Mutating an antibody Fv against a Methylophilaceae copper chaperone

The target was a copper chaperone from Methylophilaceae. Its site spanned helices, neighboring strands and loops, mixing hydrophobic patches with charged side chains. All structures and binding effects described here were computed, and none was measured.

Target sequence: MTTYKVEKISCMGCVNAITRVLQQGDATARVDADLTSKLIHVEASLSVEEVQQRLERAGYPAVLQA

Starting Fv: VH: QVQLVQSGAEVKKPGSSVKVSCKASGGTFSNDEVSWVRQAPGQGLEWMGWIFPSDGVTNYAQKFQGRVIITADESSNTAYMELNSLKSEDTAVYYCAKELLEETARGRYYYNYPLDIWGQGTMVTVSS VL: DIVLTQTPLSLPVSLGDQASISCRSSQSLDSDGVFGFVHWYLQKPGQSPKLLIYKDSIRFSGVPDRFSGSGSGTDFTLKISRVEAEDLGVYFCSQDDYKGEYTFGAGTKLELK

Predicted complex (target, then binder):
Amino acid sequence: MTTYKVEKISCMGCVNAITRVLQQGDATARVDADLTSKLIHVEASLSVEEVQQRLERAGYPAVLQA
Amino acid sequence: QVQLVQSGAEVKKPGSSVKVSCKASGGTFSNDEVSWVRQAPGQGLEWMGWIFPSDGVTNYAQKFQGRVIITADESSNTAYMELNSLKSEDTAVYYCAKELLEETARGRYYYNYPLDIWGQGTMVTVSS
Amino acid sequence: DIVLTQTPLSLPVSLGDQASISCRSSQSLDSDGVFGFVHWYLQKPGQSPKLLIYKDSIRFSGVPDRFSGSGSGTDFTLKISRVEAEDLGVYFCSQDDYKGEYTFGAGTKLELK
């Protein structure tokens, strides 16, 4: 599980869009989001680079968190 | 398990409006995406738009932009689709449908199933 | 906009035949602005569509293993290894992009010869 800050998430539509984008790369990917903190927790086989590239292409730049 | 129950058949005149309801039974919409899809007699399926009932955000297909209004009342577990300025080519069965979400103890994991739960359909006939 | 082209539009079969239905997308589903999957539905007369296969190849719960989905990029296929009477009806492929915007193919009617 890896955590990212995604400043542009604001609604459930955003969370569902992020999930679909990652599932295109890994159909088993799961996303847990907190709309207040704008953190997402990703369980996927995708690398950090692949997650970040996909999310940027979809308009949701993501910053890896410690 | 959730079932979607739609309002009854309607006969309308050209130029009027119709509002179809879709009620979740045996559960709630939660954070689900609810879509409206129609099917003209003898024809294929046509997506009209969706709503997230939890926050009221919508997305409409370009063909219906300006004529369709999709709303929801979270307290009654009911979504609505209103189609204005009806024409004879709007004669169709109108379906609501939703995706199924998976939830976890921490929060929501969105294991996105496409439209897997469909209402029974509502026949809307537009005749002059 | 993504267009899904189904072939054939009508597929006459005998019970026990193998059946194959094609769905071709006008653009790759891993394109920017898409990030999409193909899904397959069966609609029997007088009924709502029923999900069979989702995310290209995953069988939905309760769907017999004689149904399989495959494909990538622009070309997708639904196969039925041995057609049974309960399989007759109209098959639709669909695609959703990452914004949840759906498109549907025109349908393929699986019917007895």
């Amino acid at each position: 599980m890896t955590t990212y800050k995604v400043e542009k998430i604001s609604c459930m539509g955003c969370v569902n869009a992020i999930t679909r984008v990652l599932q295109q790369g890994d159909a088993t990917a799961r996303v847990d989001a907190d709309l207040t903190s704008k953190l997402i927790h990703v369980e996927a086989s995708l690398s950090v680079e692949e997650v970040q590239q996909r999310l940027e292409r979809a308009g949701y730049p993501a910053v890896l968190q410690a | 398990q959730v079932q979607l129950v739609q309002s009854g058949a309607e006969v309308k005149k050209p130029g009027s409006s119709v509002k179809v309801s879709c009620k979740a039974s045996g559960g709630t919409f939660s954070n689900d995406e609810v879509s409206w899809v129609r099917q003209a007699p003898g024809q294929g399926l046509e997506w009209m738009g969706w709503i997230f009932p939890s926050d009221g955000v919508t997305n409409y297909a370009q063909k219906f932009q300006g004529r369709v209004i999709i709303t929801a009342d979270e307290s009654s577990n009911t979504a609505y689709m209103e189609l204005n300025s009806l024409k004879s080519e709007d004669t169709a069965v109108y379906y609501c449908a939703k995706e199924l979400l998976e939830e976890t103890a921490r929060g929501r994991y969105y294991y996105n199933y496409p439209l897997d739960i469909w209402g029974q359909g509502t026949m809307v006939t537009v005749s002059s | 906009d993504i267009v899904l082209t189904q072939t054939p539009l009508s597929l006459p079969v005998s019970l026990g035949d193998q059946a194959s239905i094609s769905c071709r997308s006008s653009q790759s589903l891993d394109s920017d602005g898409v990030f999409g999957f193909v899904h397959w539905y069966l609609q029997k007369p007088g009924q709502s569509p029923k999900l069979l296969i989702y995310k290209d190849s995953i069988r939905f719960s309760g769907v017999p293993d004689r149904f399989s989905g495959s494909g990538s990029g622009t070309d997708f296929t639904l196969k039925i290894s041995r057609v049974e009477a309960e399989d007759l009806g109209v098959y639709f492929c669909s695609q959703d992009d990452y914004k949840g915007e759906y498109t549907f193919g025109a349908g393929t009617k699986l019917e007895l010869k």

Numbering is sequential along each chain, and binder residues are marked VH or VL. Each mutant was made from the incumbent, the best design so far, which at first was the starting Fv.

Should VH G107A and VL D97Y be made, the prediction ran, recognition of the target would deteriorate sharply. VH G107 in CDR-H3 had no stable contact, and VL D97 in CDR-L3 only grazed target R20. The mutant could not be placed reliably, and the contacts did not explain why.

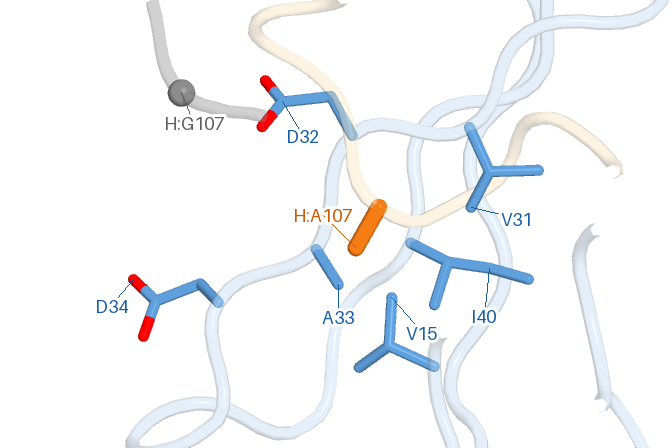
VH G107A overlaid on the incumbent's pose, with the old residue gray, the new one orange and target residues, including V31, D32 and A33, blue. Here and below, any dashes link polar atoms that lie close in one sampled model; the text follows the consensus of the predictions, so the two can differ.

Relative to the incumbent, VH N31F, VH E33W and VL K55H were predicted to strongly disfavor complex formation. In CDR-H1, VH N31 had rested on target M12 and VH E33 had formed a salt bridge with target R20, while VL K55 in CDR-L2 had hydrogen-bonded to target Q23. No dependable complex emerged, perhaps partly because tryptophan cannot balance arginine's charge.

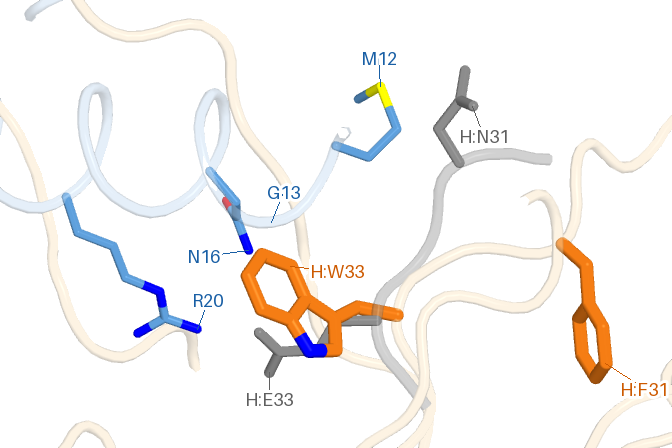
VH E33W and VH N31F overlaid on the incumbent's pose, near target M12, N16 and R20.

For VH R108H with VL Y102D, the computed binding verdict was highly unfavorable. VH R108 had brushed target V31 to A33, and the histidine settled against target D32. VL Y102 had grazed target R20, whereas the aspartate made no lasting contact. These small shifts did not account for so large a decline.

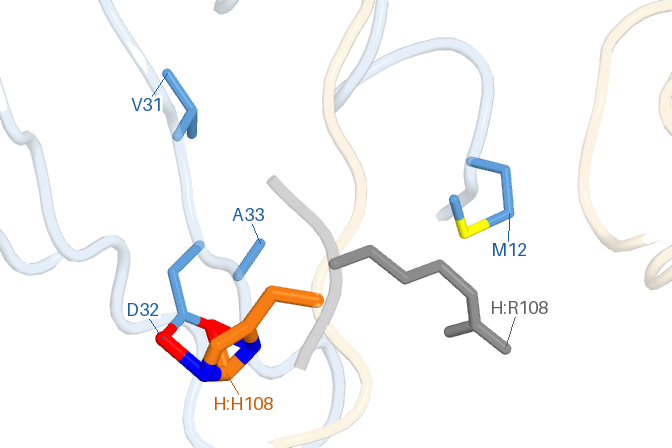
VH R108H beside target V31, D32 and A33.

Assuming the binder acquired VH N31L, F52H and D55M, the complex was expected to be far less stable. VH N31 had touched target M12. In CDR-H2, VH F52 had covered target M12, G13 and N16, and VH D55 had hydrogen-bonded to the target M12 backbone. The mutant's placement was uncertain, but a more polar ring and a missing carboxylate may have loosened this patch.

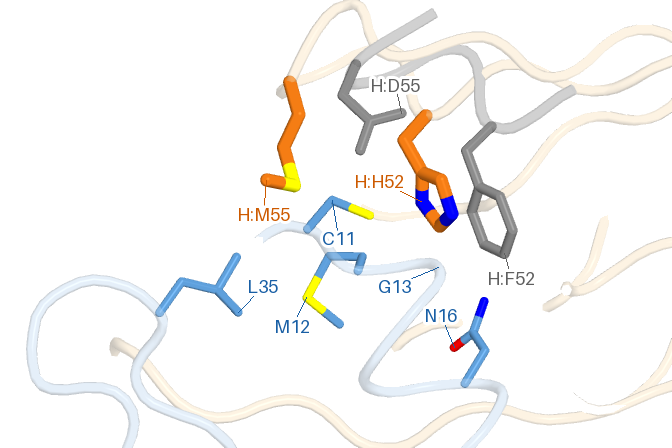
VH F52H and VH D55M near target C11, M12, G13 and N16.

Carrying VH D55L and VH R106M, the binder was predicted to bind far worse than the incumbent. VH R106 in CDR-H3 had lain against target M1, D32 and H41, forming a salt bridge with the aspartate. No trustworthy pose was found, plausibly because the nonpolar replacements could sustain neither that bridge nor the hydrogen bond from VH D55.

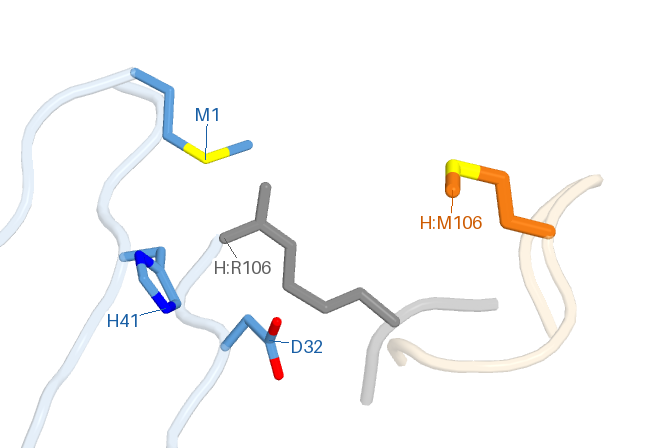
VH R106M overlaid on the incumbent's pose, beside target M1, D32 and H41.

Next, VH R108K and VL Y98R were examined. Predicted binding was greatly diminished. The VH mutation kept its charge at a marginal contact, but VL Y98 in CDR-L3 had covered target A17, V21 and A58. Arginine probably suited that nonpolar patch poorly, although the mutant's pose was too uncertain to show it.

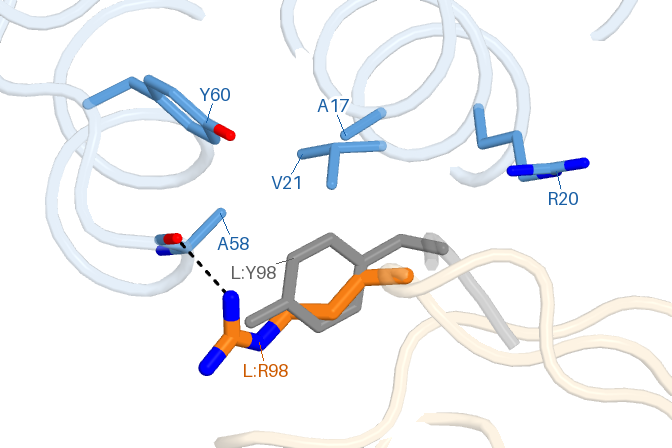
VL Y98R among target A17, R20, V21 and A58.

Should VH E99Q and VL V34L be made, recognition was predicted to improve. In CDR-H3, VH Q99 kept the hydrogen bond to target N16 but gave up the salt bridge with target R20. In CDR-L1, the longer VL L34 reached target A58, where valine had made no stable contact. Elsewhere, VH N112 gained a hydrogen bond to the target N16 backbone, and VL D32 lost its bridge to target R57. Neither mutation could be credited alone, and both passed into the new incumbent.

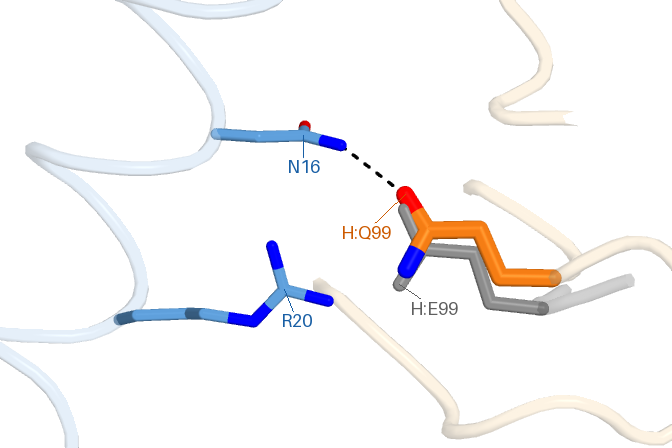
VH E99Q beside target N16 and R20.

Relative to this incumbent, VH N112H and VL L34E seemed in the model to disfavor complex formation. VH H112 hydrogen-bonded to and leaned on target R20, replacing asparagine's contacts with target N16 and T19. VL E34 lost leucine's contact with target A58, as might be expected of a charge facing a methyl group.

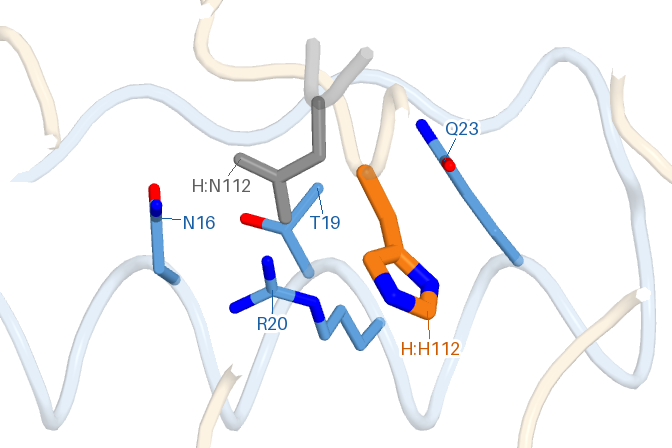
VH N112H near target N16, T19, R20 and Q23.

On VH F52W, Y109K and Y111K, the predicted binding verdict was unfavorable. Tryptophan covered the same target residues as phenylalanine. In CDR-H3, VH K109 made no lasting contact, and VH K111 lost tyrosine's packing against target Q23. The backbone hydrogen bond between VH Y110 and target V31 also disappeared, suggesting that the lysines may have unsettled the loop.

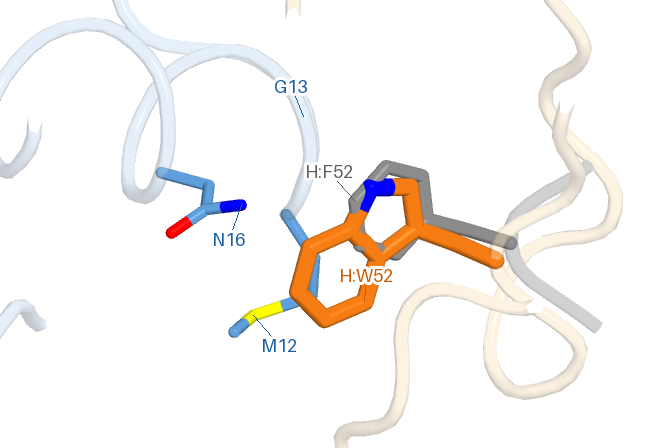
VH F52W beside target M12, G13 and N16.

Assuming the binder acquired VH V57S, VL G33D and VL D96E, the complex was expected to be more stable. VH S57 in CDR-H2 still touched target C11, and VL D33 had no steady partner. VL E96 in CDR-L3 kept the salt bridge with target R20 and added packing, plausibly through its extra methylene. VL D32 regained its bridge to target R57, although VL L34 left target A58. This mutant became the incumbent.

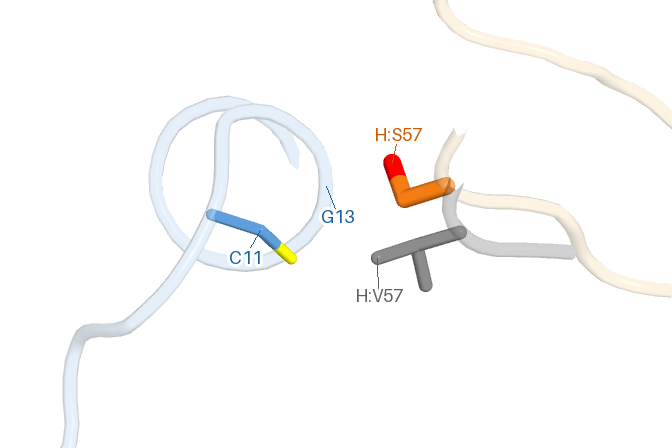
VH V57S near target C11 and G13.

Carrying VH N31V and the reversion VL E96D, the binder was computed to bind far worse than the incumbent. VH V31 only skimmed target M12, on which asparagine had rested. VL D96 kept the salt bridge with target R20 but lost the packing, and the VL Y98 backbone lost its hydrogen bond to that arginine. Reach may have mattered as well as charge, though either mutation could have been responsible.

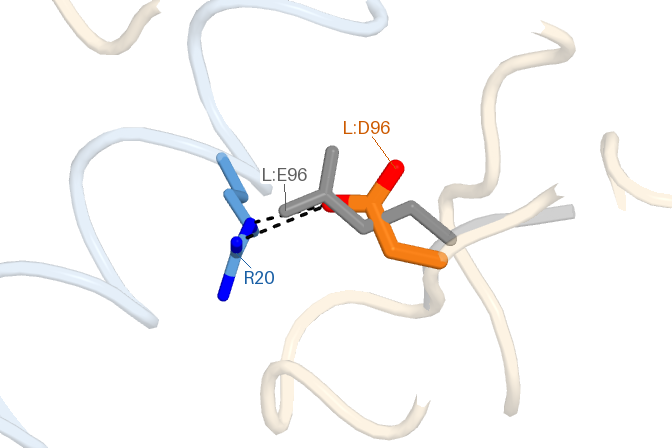
VL E96D beside target R20.

VH Y111G and VL F37L were examined next, and modelled binding was diminished by them. VH Y111, which now lay against target R20, gave way to a glycine that merely brushed target Q23. In CDR-L1, leucine only grazed target Q23 and Q24, which VL F37 had covered. Broad rings probably filled these spaces better, and new salt bridges from VL D33 to target R54 and R57 came with the loss of the VL D32 bridge.

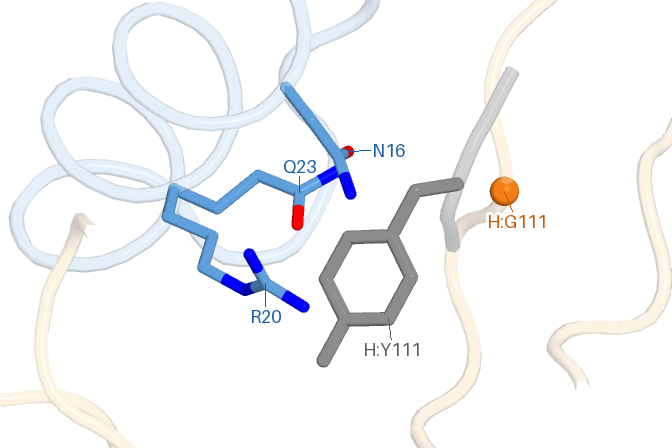
VH Y111G near target N16, R20 and Q23.

Should VH N112L and VL G36S be made, recognition was expected to improve. In the incumbent, VH N112 only grazed target Q23, whereas leucine nestled against target N16, T19 and R20, presumably using the carbon portions of those polar side chains. VL S36, like glycine, hardly touched target Q24. VH Y109 also gained packing against target M1 and H41. The contacts pointed toward the leucine without isolating it, and both mutations joined the incumbent.

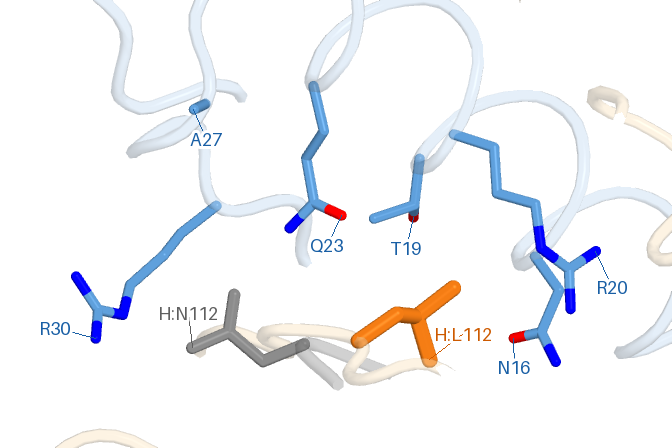
VH N112L among target N16, T19, R20 and Q23.

Relative to that incumbent, VH L112G and the reversion VL S36G were predicted to disfavor complex formation. Lacking a side chain, VH G112 lost leucine's packing, while VL G36 still just brushed target Q24. VH N31 also left target M12, and VH Y109 left target M1 and H41. This fitted a packing role for the leucine, though again both positions had changed.

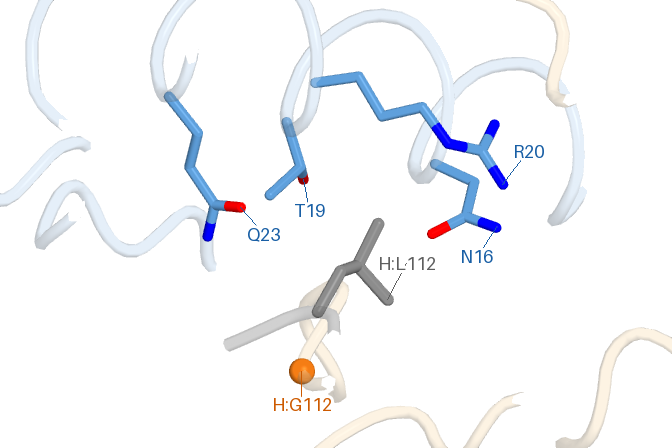
VH L112G near target N16, T19, R20 and Q23.

Carrying VH F52L and VL Y98K, the binder was predicted to bind far worse than the incumbent. VH L52 held on to target M12 but lost target G13 and N16. VL K98 still met target V21 and hydrogen-bonded to the target A58 backbone, but no longer packed against target A17 or A58. Neither replacement seemed to match the coverage of an aromatic ring.

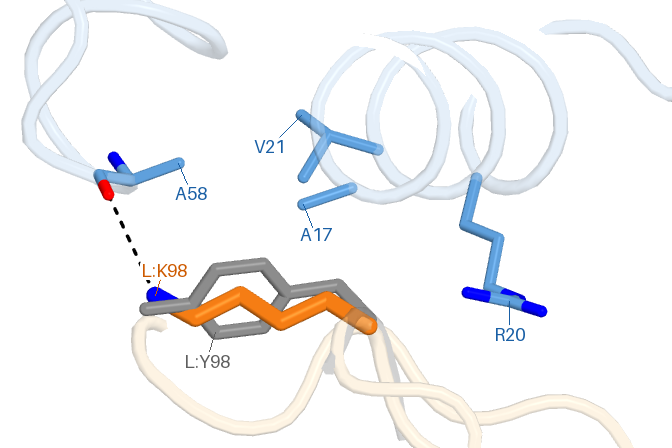
VL Y98K among target A17, R20, V21 and A58.

The best design overall carried VH V57S, E99Q and N112L with VL G33D, V34L, G36S and D96E. It had a confidently modelled interface and was predicted to bind far better than the starting Fv.

Final Fv: VH: QVQLVQSGAEVKKPGSSVKVSCKASGGTFSNDEVSWVRQAPGQGLEWMGWIFPSDGSTNYAQKFQGRVIITADESSNTAYMELNSLKSEDTAVYYCAKQLLEETARGRYYYLYPLDIWGQGTMVTVSS VL: DIVLTQTPLSLPVSLGDQASISCRSSQSLDSDDLFSFVHWYLQKPGQSPKLLIYKDSIRFSGVPDRFSGSGSGTDFTLKISRVEAEDLGVYFCSQEDYKGEYTFGAGTKLELK

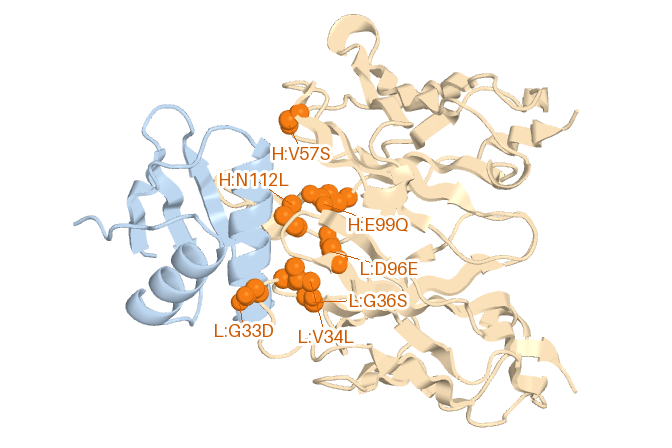
The final complex, with the target pale blue, the binder pale orange and side chains that differ from the start as orange spheres.

Against this target, the predictions favored surrounding target R20 with acids at VH 33 and VL 96, glutamate in both cases, and a nonpolar leucine at VH 112. They favored aromatic rings at VH 52 over target M12, G13 and N16, at VL 98 over target A17, V21 and A58, and at VL 37 beside target Q23 and Q24. Tyrosines at VH 109 to 111 lined the target strand around V31 and its neighboring residues. VL F35 added packing, while salt bridges joined VH E102, VH R108 and VL D33 to target R30, D32 and R57, respectively.

Because mutations always came in groups, the cautions remained inferences. The predictions disfavored mutants that put positive charge at VL 98, stripped rings from these aromatic positions, made VH 31 hydrophobic, or traded the charges at VH 33, 55 and 106 for nonpolar side chains.